Designing an antibody against a bacterial acyl carrier protein

An arginine stands out among the glutamates of a helix in this bacterial acyl carrier protein, our target. The binder is an antibody Fv, with its heavy and light chains each numbered sequentially. All structures and outcomes here are a model's predictions about the interface, not laboratory measurements.

Target: MMEGQEMREKLLETAKQILKVNSIDLYKNRHDISEWDSLAHIQLVASIEEEFNLSIPFEEVANINCLADFLKYLEE

Starting design: VH: QVQLQQSGGGLVQPGGSMKIFCAASGFTFSEYLMDWVRQSPEKGLEWVAEILKESLDSETYYAESVKGRFTITRDDSKSRMSLQMNSLRAEDTGIYYCSGIRSVRDYWGQGTTVTVSS VL: DIQLTQTPLSLPVSLGDQASISCRSSQSRRYKNLSNFLHWYLQKPGQSPKLLIYKLSNRESGVPDRFSGSGSGTDFTLKISSVEAEDLGVYFCSQDLLKRTFGGGTKLEIK

Folding the sequences together gives this model.
């Protein structure tokens, strides 16, 4: 179980790899990030689900609008 | 032994500038997120800014109240973090702490007083 | 942002009393896992804050077992089963799920 800051850091690391960017703001809307297209969105969700051992309901995937939104699904 | 030693601070007039420092020892500084938290009687403890570890390109985040006026930086080769504060206002008065939060330990510096008054 | 509200602001006690400090979050329906990122700090007079309890209920190294944290959802509590002189100071709850925020503080002081 990771500390909150470590979780945010790991989330940023994963996003940088998937989106192929040098930096990314945790709170920036995905629609303002050109590398975060529809394919990248699906890849990112899948990678985060595996990395954090979590499951995001399919109907909620579209409601993830920034990296910080993934934090809503972290389990104990 | 982990230590965060702060320096700088003092009295400054509204609209002025000041830079405060945090020197780290006892751990591999470049591997840790660092932040500044300030304390005042009116607002209590208030997060100010953070800077991510080197492998995350030292990305920075700021409280809305200081965005555009304050700049957090780190020099990993010197194990040092600094906060440049410009366009200072009376509400920026307080004790400024550097802090590092990791899975191992939460460490705080001793505090540096910044007083913005005419 | 996640706001934290502490009560009471001042808690006068006698040595040996039980003390209970409340922390409430503004974000209950958005983040079901906030308890995993809720921490307590003690600031003794003239010192910087020090971590006391992390992740709701885990005592930091060297913290006596008279300190306990609990809660769920938006309501969190720090209890001190028998207050000692070294426990006096200001207690803060904090969360780091999002941008770090702190409660307003509770001053534990002798009657």

Each mutant is made from the best design so far and compared with it.

1. Problem: What does heavy D57N, in CDR-H2, do? Solution: The predicted effect is negative, so the starting design stays. The aspartate only grazes target K16 and N22, and the mutant cannot be placed with confidence. Such faint contacts do not explain the setback.

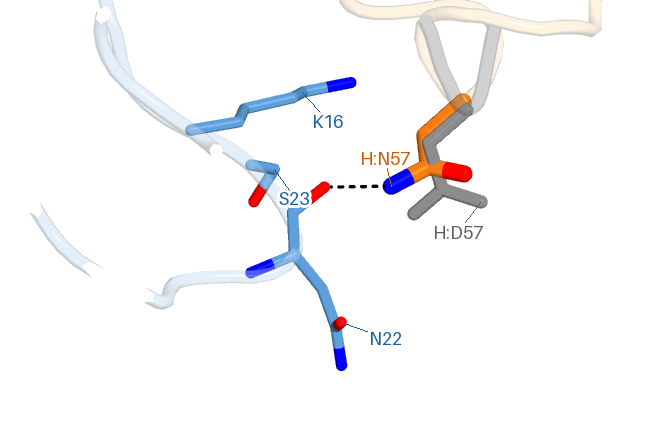
Heavy D57N near target K16, N22 and S23, with the old side chain gray, the new one orange and target residues blue. In every panel, a dashed line is a polar contact in that particular model; only those that persist from model to model count as bonds in the text.

2. Problem: How does heavy L56N + light N33D, in CDR-H2 and CDR-L1, fare? Solution: The pair has a strongly negative predicted effect and is dropped. Heavy L56 rests against target E9, L12 and E13, and light N33 against target L74. No reliable pose emerges for the mutant. Losing a nonpolar contact and adding an acid near target E75 and E76 could both hurt, but their shares are unknown.

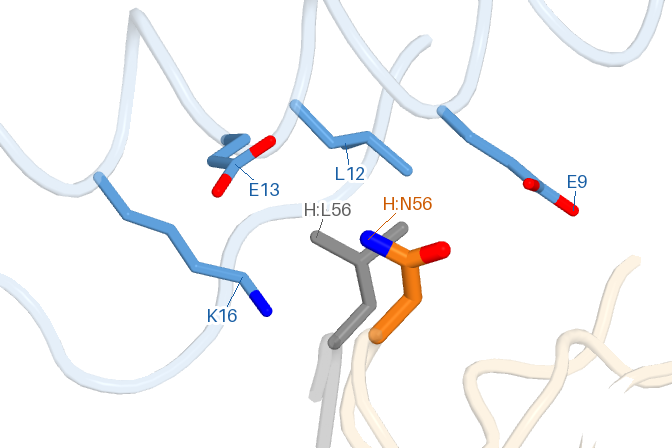
Heavy L56N with target E9, L12, E13 and K16.

3. Problem: What comes of heavy D57N + I101L, in CDR-H2 and CDR-H3? Solution: The predicted effect is neutral, and neither substitution is kept. Heavy N57 makes a hydrogen bond to the backbone of target N22, while heavy L101 only brushes target Q5, against which the isoleucine sits snugly. These contacts leave it unclear why the pair does better than D57N alone.

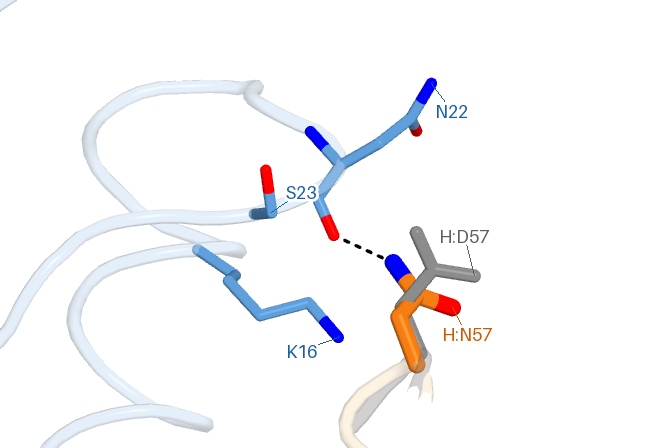
Heavy D57N beside target K16, N22 and S23.

4. Problem: Does light R30S, in CDR-L1, change anything? Solution: Its predicted effect is negligible, so it is set aside. Arginine and serine alike merely skim target K72. Elsewhere, heavy S103 and V104 pick up contacts with target E3, and light N33 with target E76, without a net benefit.

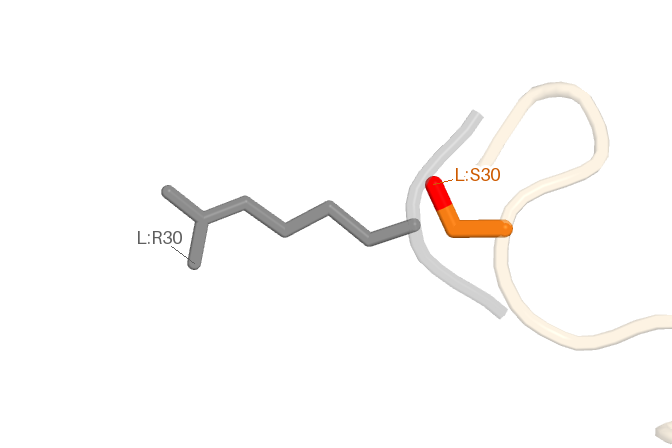
Light R30S, with no target residue near enough to be drawn.

5. Problem: What follows from heavy L52Y + light N33R, in CDR-H2 and CDR-L1? Solution: The predicted effect is positive, and both substitutions carry forward. Where leucine hardly reaches target E9 and L12, heavy Y52 lies against both and hydrogen-bonds to target R8. Light R33 keeps the contact with target L74, reaches E75 and forms a salt bridge with E76. The pair comes out ahead even though heavy E50 loses its salt bridge with target R8. Either substitution could be responsible.

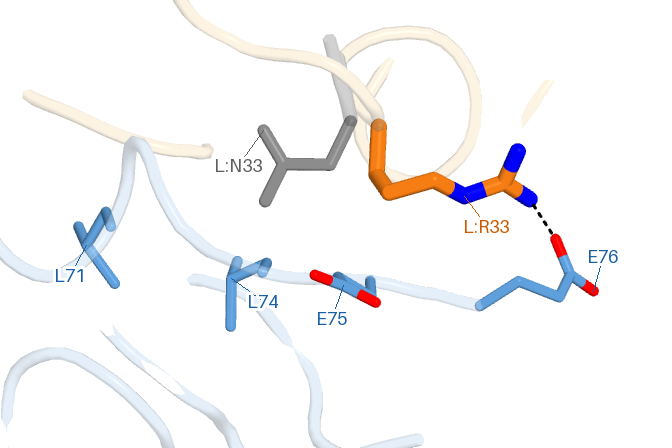
Light N33R with target L71, L74, E75 and E76.

6. Problem: How does light R30S + D96Y, in CDR-L1 and CDR-L3, compare? Solution: With a positive predicted effect, this becomes the best design so far. Serine removes a positive charge close to target K72. Light Y96 keeps the aspartate's backbone hydrogen bond to target R8 and adds side-chain packing there, although a few contacts elsewhere disappear. Since R30S alone is neutral in mutant 4, the tyrosine is the likelier contributor, but the background differs.

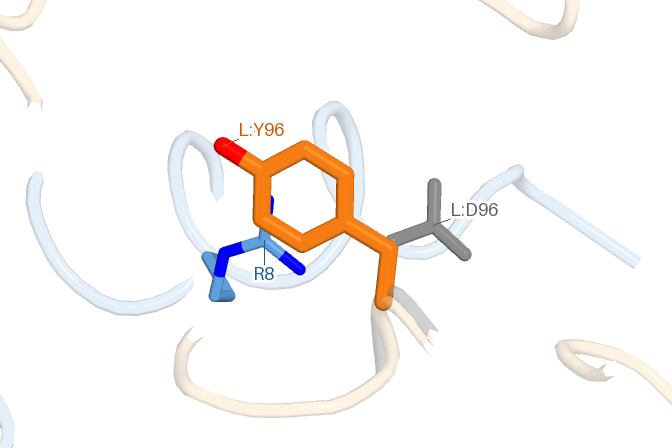
Light D96Y next to target R8.

7. Problem: What does heavy D57N do in the present background? Solution: Here the predicted effect is positive, and the substitution is kept. Both side chains only graze target K16, N22 and S23, but nearby heavy E59 gains a salt bridge with target K16. Removing a neighboring acid may free the glutamate to pair with that lysine. Mutants 1 and 3 show that any benefit depends on the rest of the design.

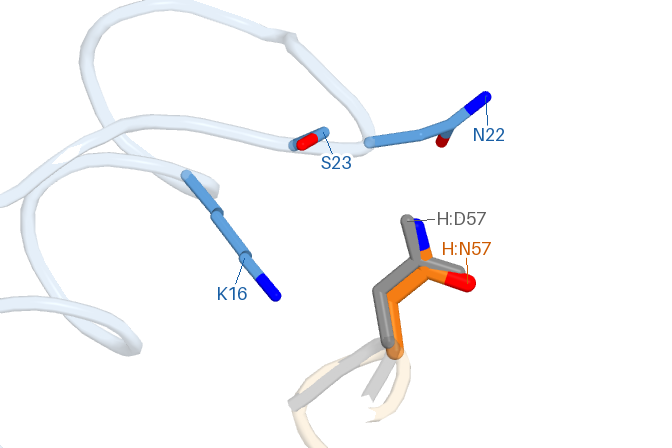
Heavy D57N alongside target K16, N22 and S23.

8. Problem: What happens with heavy Y52L, which restores the original residue? Solution: A large negative effect is predicted, and tyrosine stays. Heavy Y52 hydrogen-bonds to target R8 and presses against R8, E9 and L12, whereas the leucine mutant has no dependable pose. Tyrosine probably suits this spot because it offers both a broad ring for packing and a hydroxyl for hydrogen bonding.

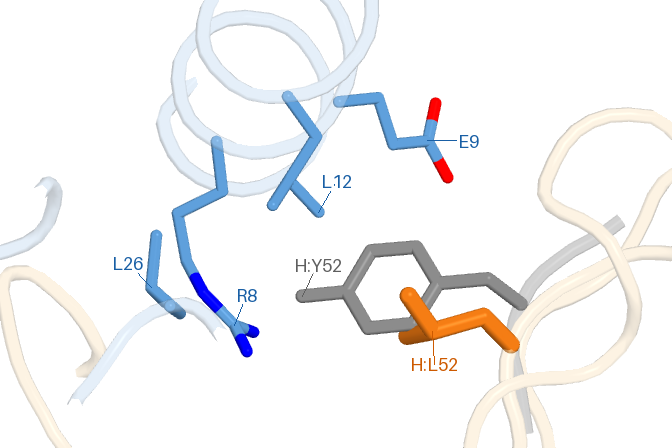
Heavy Y52L with target R8, E9, L12 and L26.

9. Problem: What is the result of heavy L56D + light R33D? Solution: The predicted effect is sharply negative, and both are discarded. Heavy L56 covers target E9, L12 and E13 and bonds to K16 through its backbone, while light R33 lies against target L74. The mutant's placement is uncertain. Each aspartate would sit near target glutamates, so repulsion is plausible, though neither can be blamed separately.

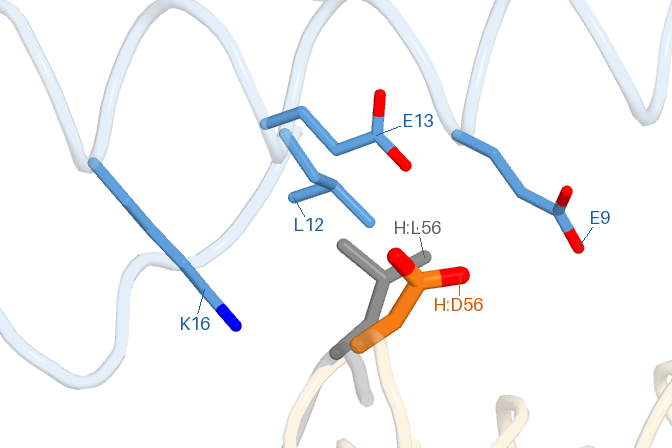
Heavy L56D, overlaid on the earlier design's pose, with target E9, L12, E13 and K16.

10. Problem: How does the reversal light R33N turn out? Solution: The predicted effect is neutral, so arginine remains. Asparagine trades the contact with target L74 for one with E76, and heavy Y52 stops packing against target R8. A positive charge seems optional here. Together with mutant 8, this suggests that heavy Y52 drives the gain in mutant 5.

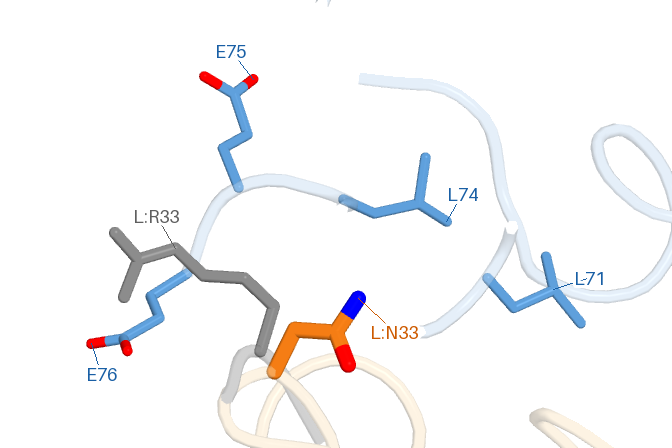
Light R33N near target L71, L74, E75 and E76.

11. Problem: What does heavy V104L, in CDR-H3, bring? Solution: It has a strongly negative predicted effect and is not kept. Valine sits against target E3, and with leucine the complex cannot be modelled confidently. The longer side chain may crowd the target's N-terminal segment or disturb the antibody loop.

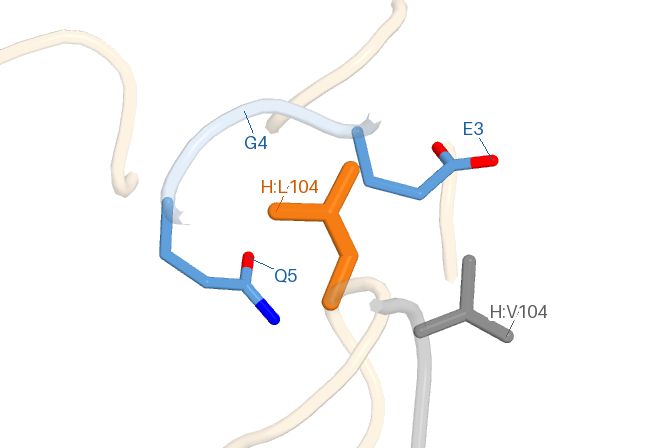
Heavy V104L with target E3, G4 and Q5.

12. Problem: How does heavy L56T fare? Solution: Negative is the predicted direction, so leucine stays. Threonine keeps the backbone hydrogen bond to target K16 and the packing on E9, but loses L12 and E13. Heavy E59 also loses its hydrogen bond to target S23. Leucine's longer nonpolar side chain appears to span this stretch of helix better, which also fits mutants 2 and 9.

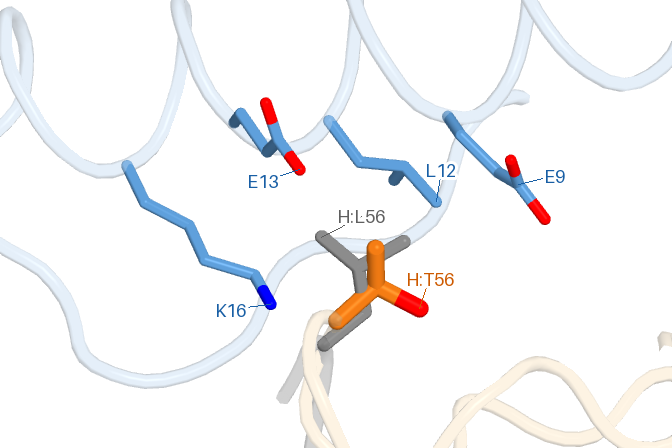
Heavy L56T beside target E9, L12, E13 and K16.

13. Problem: What comes of light L98F, in CDR-L3? Solution: The substitution is rejected, with a large negative predicted effect. Leucine lightly touches target R8, Y27, A68 and L71, and the phenylalanine mutant yields no trustworthy pose. The rigid ring may be too bulky, since light contact need not mean spare room.

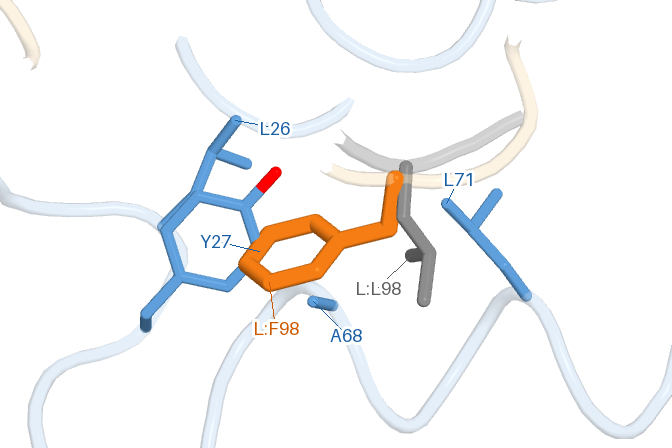
Light L98F, overlaid on the earlier design's pose, with target L26, Y27, A68 and L71.

14. Problem: What does heavy I101T do? Solution: The predicted effect is positive, and threonine carries forward. Both residues pack against target Q5, so the contacts do not account for the gain. Threonine keeps isoleucine's branching near the backbone while being smaller and more polar, which may suit a glutamine neighbor.

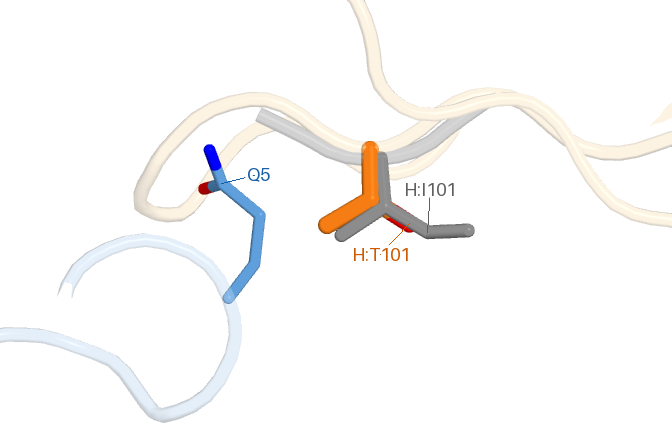
Heavy I101T next to target Q5.

15. Problem: How does light Y96V compare? Solution: Its predicted effect is strongly negative, and tyrosine is retained. Valine preserves the backbone hydrogen bond to target R8 but no longer packs against it. Heavy T101 loses its contact with target Q5, and a new backbone bond from light L98 to target R8 does not compensate. The ring's contact with the arginine probably matters, since aspartate also lacks it.

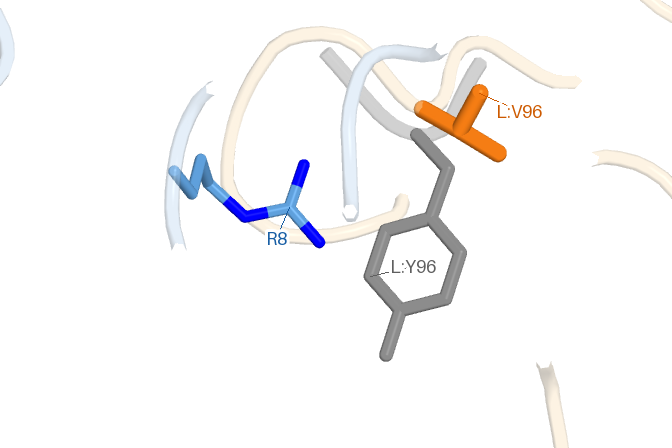
Light Y96V with target R8.

The best design overall is mutant 14, carrying heavy L52Y + D57N + I101T and light R30S + N33R + D96Y. It is predicted to be far better than the start, with a confidently modelled interface.

Final design: VH: QVQLQQSGGGLVQPGGSMKIFCAASGFTFSEYLMDWVRQSPEKGLEWVAEIYKESLNSETYYAESVKGRFTITRDDSKSRMSLQMNSLRAEDTGIYYCSGTRSVRDYWGQGTTVTVSS VL: DIQLTQTPLSLPVSLGDQASISCRSSQSRSYKRLSNFLHWYLQKPGQSPKLLIYKLSNRESGVPDRFSGSGSGTDFTLKISSVEAEDLGVYFCSQYLLKRTFGGGTKLEIK

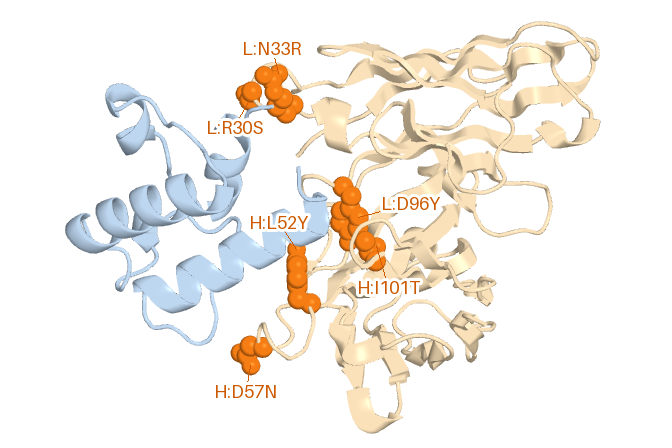
The whole final complex, with the target pale blue, the binder pale orange and side chains that differ from the start as orange spheres.

What does this target want? The predictions favor tyrosines at heavy 52 and light 96, both packed against target R8, and leucine at heavy 56 across target E9, L12 and E13. They favor compact side chains in CDR-H3, with threonine at heavy 101 beside target Q5 and valine at heavy 104 beside target E3. Asparagine at heavy 57 helps once the earlier gains are in place, and light 33 accepts arginine or asparagine.

Other supports in the final model go untested. Heavy K53, heavy E59 and light K55 form salt bridges with target E9, K16 and E3, respectively. Heavy Y61 lies along target I24 to Y27, and light F37 gathers target M1, M7 and L74.

The predictions disfavor replacing either tyrosine at target R8 with a smaller aliphatic residue, putting a short polar residue at heavy 56, or adding bulk at heavy 104 or light 98. New acids near the target's glutamates also look unfavorable, although that evidence comes only from paired substitutions.